The target is a helix-turn-helix transcriptional regulator from Providencia, possibly just one domain of it.

Target sequence: MHIAKKKNIYALLGNHLRKARVSKGLSGNELGSIIHLSQQQVSRYELGINKLSLDKLIEIVIFLDIDINEITKIIAKQVEYEKMS

Starting nanobody, numbered sequentially rather than by an antibody scheme: QVQLVESGGGLVQAGGSLRLSCAASGSSLSSKDVGWYRQAPGKQRELVAAITKNGYPLYADSVKGRFTLSRDNAKNTVYLQMNSLKPEDTAVYYCNVLERPKYWGQGTQVTVSS

The structures here are computed rather than measured, so every effect on binding is a prediction.

## Mutant 1: E99Q

Glu99, in the binder's CDR3, makes a backbone-to-backbone hydrogen bond with the target's Lys24. With glutamine there, the mutant is predicted to bind more weakly than the starting design, our incumbent. The model finds no convincing docked arrangement. Glutamine could make the same backbone bond, so the contacts don't explain the loss.

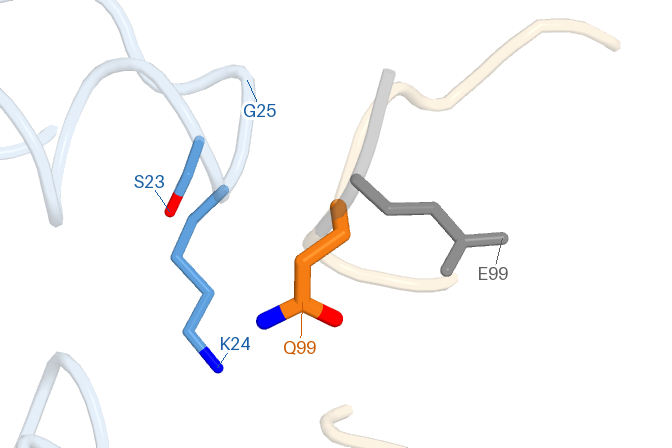
E99Q beside target Ser23, Lys24 and Gly25, with the old side chain gray, the new one orange and the target's residues blue. These views use one predicted model apiece and draw its polar contacts as dashes; the discussion ignores those that don't recur across predictions.

## Mutant 2: R100P

The next CDR3 residue, Arg100, hydrogen-bonds to the backbone of target Val22 and rests against Val22 and Gly25. The proline mutant ranks worse.

Pro100 lies against target Ser23, Lys24 and Gly25. The binder's Tyr37 now touches target Glu30, while its Lys102 stops packing on Gly25 and hydrogen-bonds to that residue's backbone. In this setting, the new contacts apparently don't repay the loss of arginine's hydrogen bond.

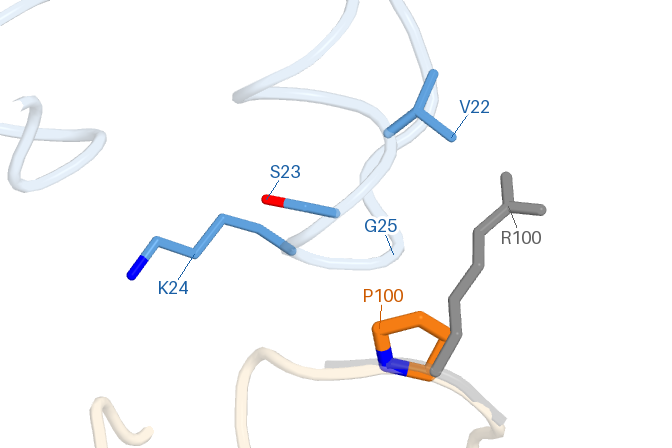
R100P with target residues Val22 to Gly25.

## Mutant 3: Y56S+E99I

Tyr56 in CDR2 packs against target Ile62, and Glu99 holds the backbone link to target Lys24. Predicted binding is greatly reduced, and no reliable pose emerges. Serine is probably too small to cover Ile62, though the branched isoleucine in CDR3 may share the blame.

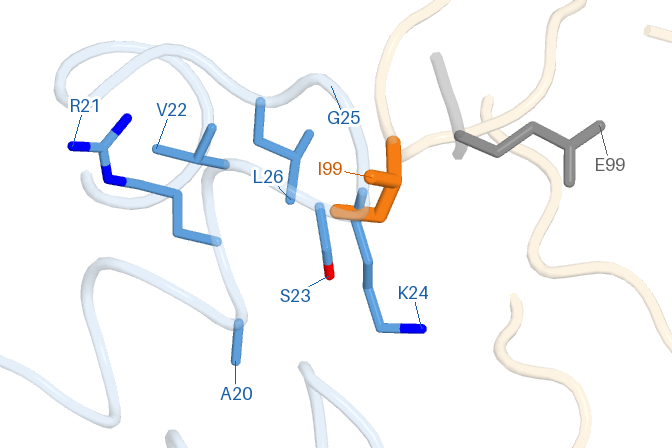
E99I laid onto the incumbent's pose, along target residues Ala20 to Leu26.

## Mutant 4: Y59I+K102N

Tyr59 in CDR2 only grazes target Ser33, Ile34 and His36. Lys102 in CDR3 hydrogen-bonds to the backbone of target Lys24 and lies against Gly25. By the model, this mutant is much less likely to bind, and its placement is uncertain. Asparagine may lack lysine's reach, but the two effects can't be separated.

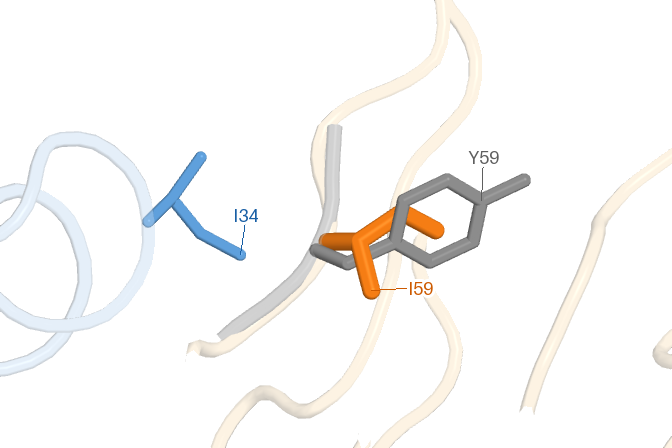
Y59I superimposed on the incumbent's pose, near target Ile34.

## Mutant 5: Y59E+R100I

Here the lightly touching Tyr59 becomes acidic, and Arg100, which bonds to the backbone of target Val22, becomes hydrophobic. The pair ranks far worse, with no dependable model of the complex. Isoleucine has no side-chain hydrogen-bond donor, and glutamate puts a charge near the target's greasy Ile34. Either could matter.

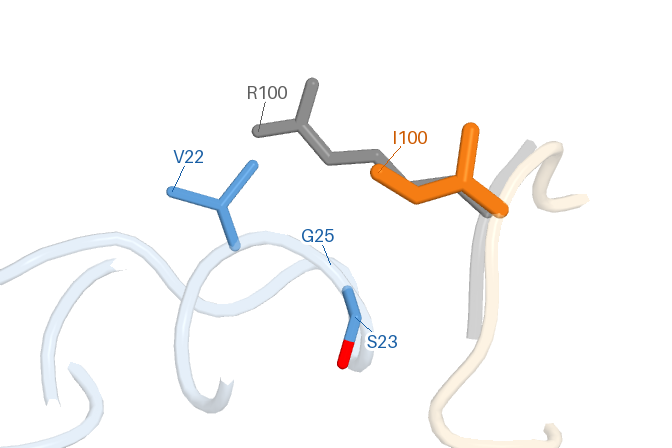
R100I with target Val22, Ser23 and Gly25.

## Mutant 6: Y56G+L98W

Both original residues make nonpolar contacts: Tyr56 with target Ile62, and Leu98 in CDR3 with target Lys24 and Phe63. The mutant is predicted to bind far more weakly and doesn't settle into a clear position. Glycine presumably leaves Ile62 uncovered, while tryptophan may be too bulky for the space leucine fills.

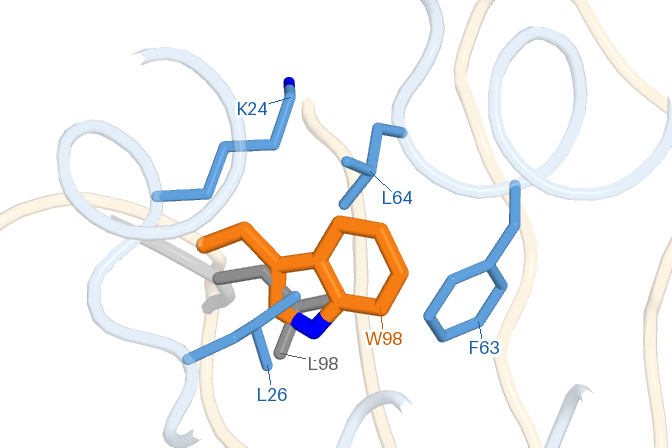
L98W among target Lys24, Leu26, Phe63 and Leu64.

## Mutant 7: N54T+Y59L

These CDR2 residues are peripheral, with Asn54 brushing target Asp65 and Tyr59 skimming Ser33, Ile34 and His36. Predicted binding drops sharply, leaving no trustworthy pose. Such faint contacts don't account for that, though either residue might help shape CDR2.

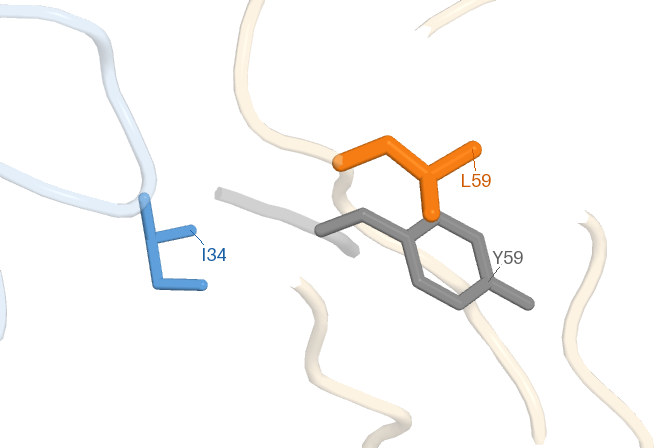
Y59L next to target Ile34.

## Mutant 8: Y59K+K102Y

Tyr59, at the fringe near target Ile34, becomes lysine, while Lys102 trades the amine that can bond to target Lys24's backbone for an aromatic ring. The result ranks far below the incumbent, and the model can't dock it with confidence. Losing that flexible donor is a plausible cause, but so is losing the ring at 59.

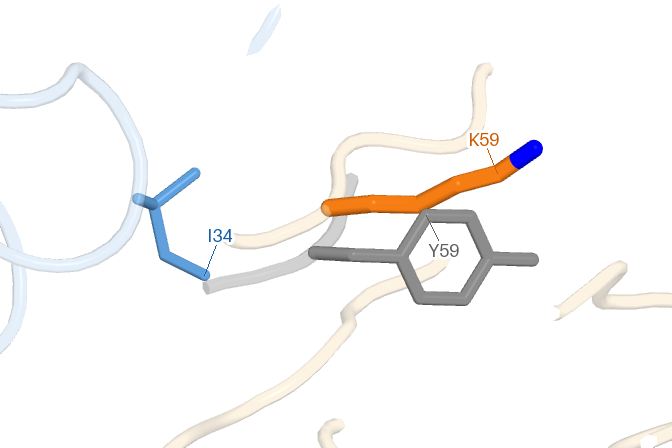
Y59K alongside target Ile34.

## Mutant 9: R100P+K102R

Arg100 and Lys102 hydrogen-bond to the target backbone at Val22 and Lys24, respectively, and both lean on Gly25. Replacing them together makes binding much less likely, by the model, with no well-defined complex. R100P alone did less harm, which suggests that arginine at 102 adds a cost of its own.

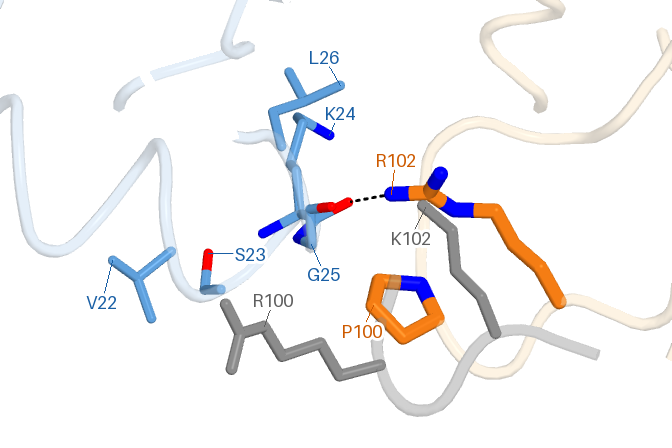
R100P+K102R against target residues Val22 to Leu26.

## Mutant 10: L58V+E99G

Leu58 in CDR2 spans target Ile34 and Phe63, which lie on different helices, and Glu99 pairs its backbone with that of target Lys24. This mutant is predicted to bind much more weakly, and its pose is unresolved. Valine may be too short to bridge the helices, and glycine may loosen CDR3.

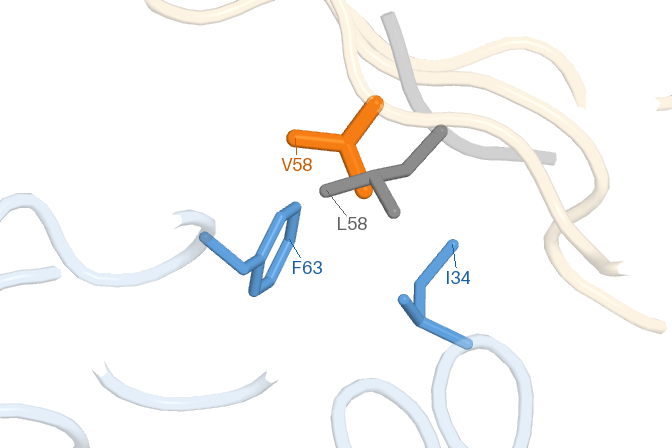
L58V with target Ile34 and Phe63.

## Mutant 11: D33E+Y59F

Asp33 in CDR1 forms a salt bridge with target Lys24, though it also sits near the like-charged Asp65. Tyr59 makes only glancing contact around target Ile34. The mutant ranks far worse and yields no credible pose.

The longer glutamate might misplace the salt bridge, or the tyrosine hydroxyl might matter. Every Tyr59 replacement has fared badly, but always alongside another substitution.

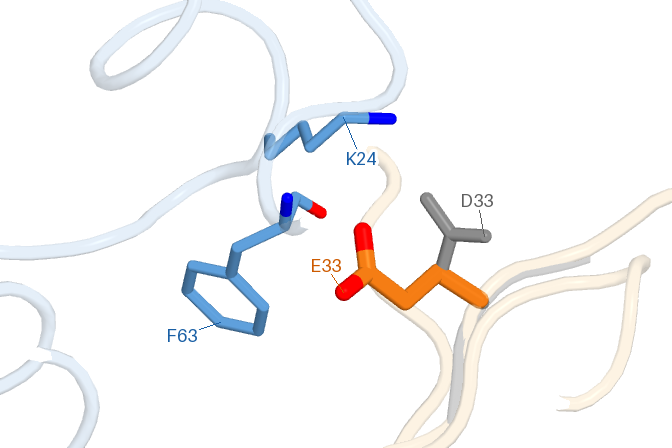
D33E overlaid on the incumbent's pose, with target Lys24 and Phe63.

## Mutant 12: L98E

Leu98, which packs against target Lys24 and Phe63, now changes on its own. Predicted binding is severely reduced, and the model loses any firm placement. Glutamate could in principle pair with Lys24, but burying a carboxylate against Phe63 probably costs more than that would return.

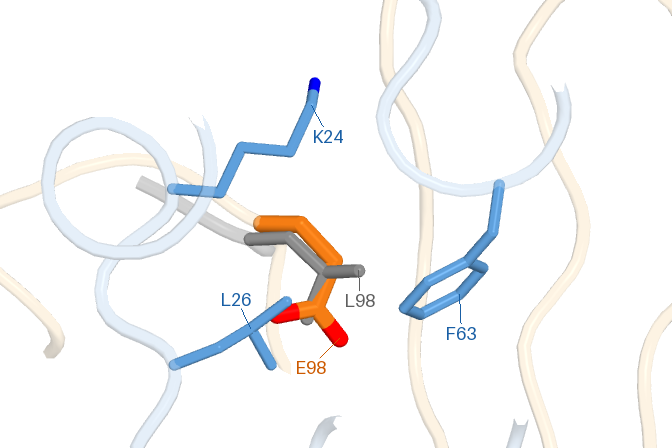
L98E near target Lys24, Leu26 and Phe63.

## Mutant 13: K102R

This substitution keeps the positive charge of Lys102, which bonds to the backbone of target Lys24 and touches Gly25. The mutant ranks worse, without a secure pose. Charge alone evidently isn't enough, and the broad guanidinium group may fit this turn of the target less well than a compact amine.

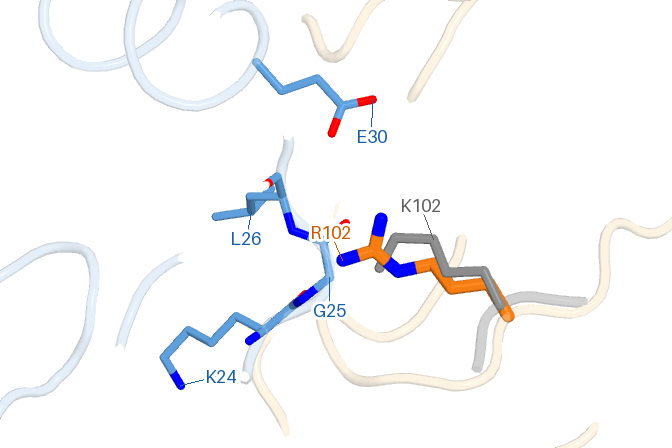
K102R placed on the incumbent's pose, with target Lys24, Gly25, Leu26 and Glu30.

## Mutant 14: T52N

Thr52 in CDR2 is only just in contact with target Ile62 and Phe63. With asparagine, the nanobody is predicted to bind far more tightly, and this mutant becomes the incumbent.

Asn52 hydrogen-bonds to the backbone of both Ile62 and Phe63 and packs against Phe63. These residues lie at the end of a helix, where backbone carbonyls typically lack partners. The amide likely reaches and caps them in a way the shorter threonine cannot.

Elsewhere, the binder's Tyr37 now packs against target Glu30 and hydrogen-bonds to it, and Asp33 is no longer close to the repelling target Asp65. Against that, the binder's Lys53 comes near the like-charged target Lys24, and Lys102 gives up its contacts with Lys24 and Gly25.

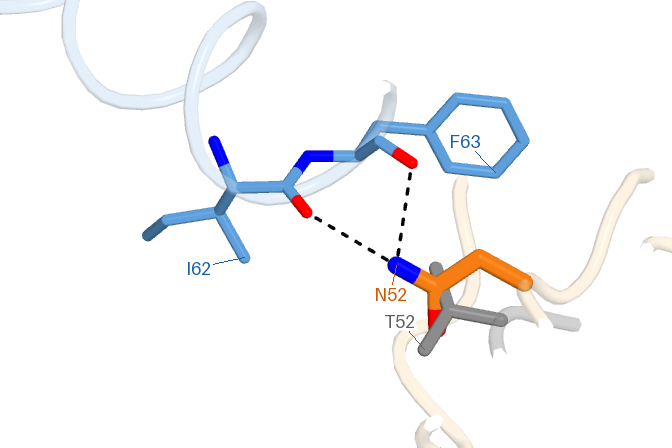
T52N with target Ile62 and Phe63.

## Mutant 15: N54D+R100K

In the new incumbent, Asn54 hydrogen-bonds to target Asp65, while Arg100 lies against target Gly25 and bonds to its backbone. The double mutant is much less likely to bind, by the model, and has no clear docked position. Aspartate would face Asp65 with a like charge, a reasonable explanation, although R100K may contribute.

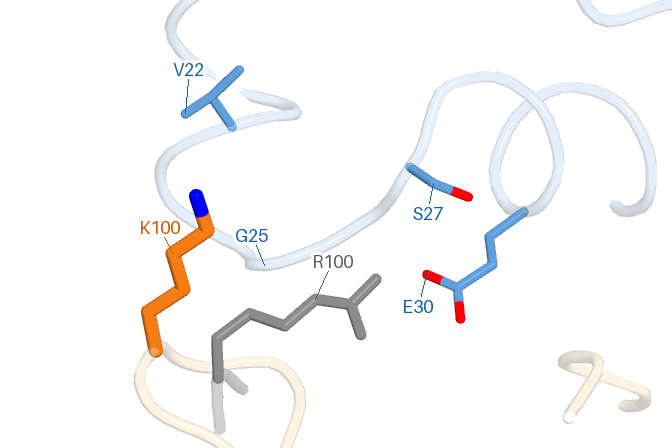
R100K near target Val22, Gly25, Ser27 and Glu30.

## Mutant 16: P57A+E99Q

Pro57 in CDR2 has no lasting contact with the target, and Glu99 now only brushes target Lys24. Predicted binding is improved, so both substitutions join T52N in the incumbent.

Ala57 also stays clear of the target, Gln99 grazes Ser23 and Lys24, and the binder's Tyr37 loses its packing on target Glu30. These contacts don't explain the gain. E99Q was unfavorable in the starting design, so either P57A is responsible, perhaps by relaxing CDR2, or glutamine's effect depends on the surrounding sequence.

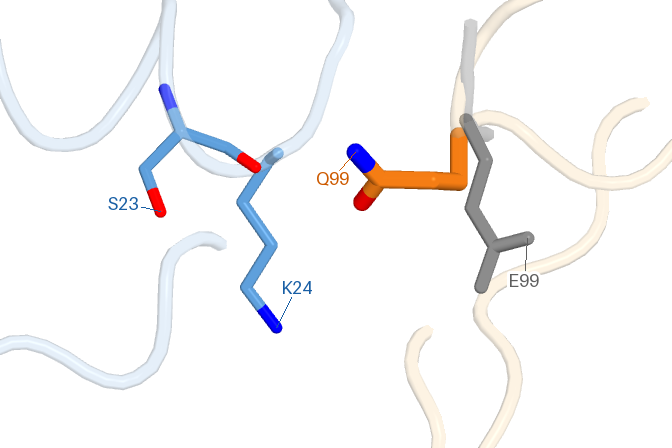
E99Q beside target Ser23 and Lys24.

## Mutant 17: K32Y+R100P

Lys32 in CDR1 makes no consistent target contact. Arg100 now forms a salt bridge with target Glu30 as well as bonding to the backbone of Gly25. Predicted binding is essentially unchanged, and neither substitution is kept.

Tyr32 doesn't engage the target either, and Pro100 simply rests on Gly25. Arginine's polar contacts seem dispensable in this background, unless the tyrosine compensates indirectly.

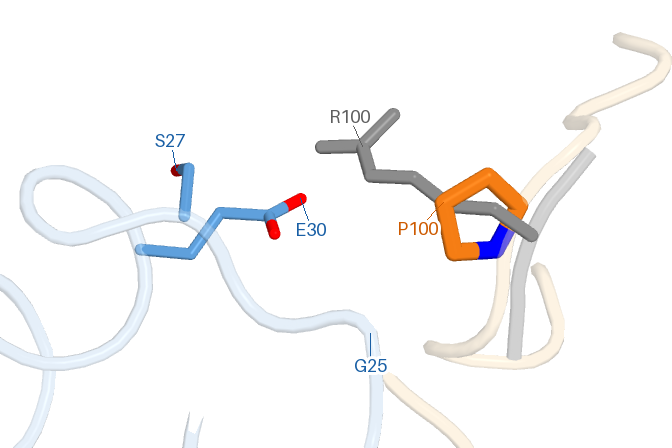
R100P with target Gly25, Ser27 and Glu30.

## Mutant 18: R100P+P101G

Arg100, with its links to target Gly25 and Glu30, again becomes proline, and the neighboring Pro101, which has no steady hold on the target, becomes glycine. This mutant ranks better and replaces the incumbent.

Pro100 packs against target Ser23 and Gly25, while Gly101 makes no regular contact. The loop around them engages more fully: Leu98 packs on target Lys24, Gln99 pairs backbones with Lys24, and Lys102 hydrogen-bonds to the backbone of Gly25. The binder's Tyr37 loses its hydrogen bond to target Glu30.

Swapping consecutive prolines for Pro-Gly may let CDR3 turn more comfortably against the target. That would fit R100P bringing no gain while Pro101 remained, but P101G was never tried alone.

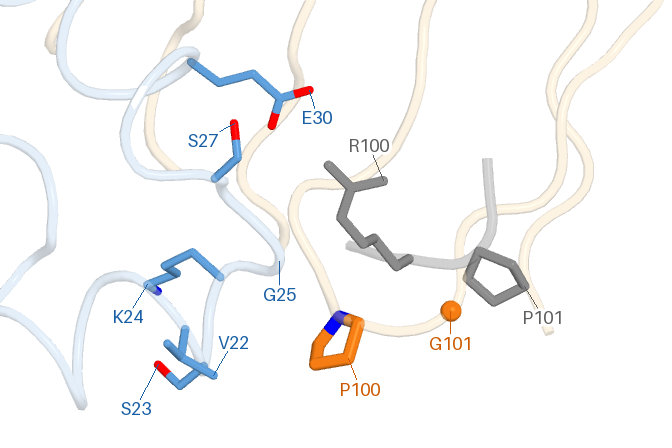
R100P+P101G with target residues Val22 to Gly25, Ser27 and Glu30.

## What the target wants

The best design overall is mutant 18, carrying T52N+P57A+E99Q+R100P+P101G. It ranks far better than the start, and its interface is predicted with confidence.

Final sequence: QVQLVESGGGLVQAGGSLRLSCAASGSSLSSKDVGWYRQAPGKQRELVAAINKNGYALYADSVKGRFTLSRDNAKNTVYLQMNSLKPEDTAVYYCNVLQPGKYWGQGTQVTVSS

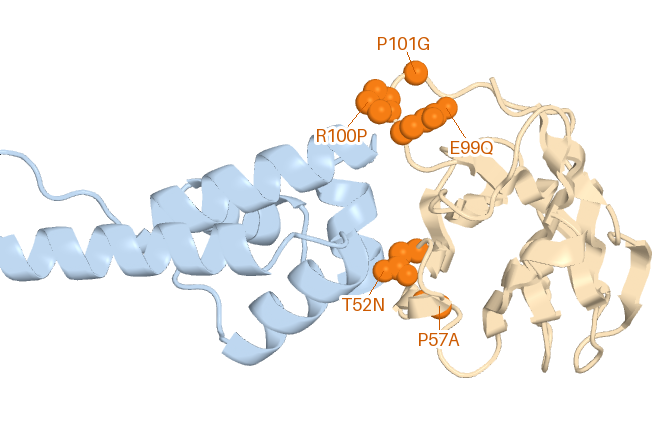
The final complex, with the target pale blue, the binder pale orange and the side chains that differ from the start as orange spheres.

The predictions favor a hydrophobic center around target Phe63. The binder's Ala50, Tyr56, Leu58 and Leu98 all touch it, with Tyr56 extending to target Ile62, Leu58 to Ile34 and Glu59, and Leu98 to Lys24 and Leu26. Framework Leu47 adds cover over target Glu30 and Ile34. A charge at 98 is clearly disfavored. Enlarging 98 or shrinking 56 or 58 also looks risky, though those were tested only in pairs.

Around that center, the models favor polar groups matched to the target's exposed backbone and charges. The strongest evidence is for asparagine at 52, bonding to the backbone of target Ile62 and Phe63. The binder's Asp33 pairs with target Lys24, while the basic Lys53 and neutral Asn54 meet target Asp65, so an acid at 54 is probably best avoided. Target His36 is held by framework Asp61 and Lys64 and by the backbone of Tyr59, a residue worth keeping as a precaution.

At the target's turn from Ser23 to Gly25, the fit of CDR3 seems to count for more than arginine's salt bridge. The predictions favor Gln99, Pro100 and Gly101 in the company of Asn52 and Ala57, with lysine retained at 102. E99Q and R100P each lowered predicted binding in the starting design, so they should be judged together with the sequence around them.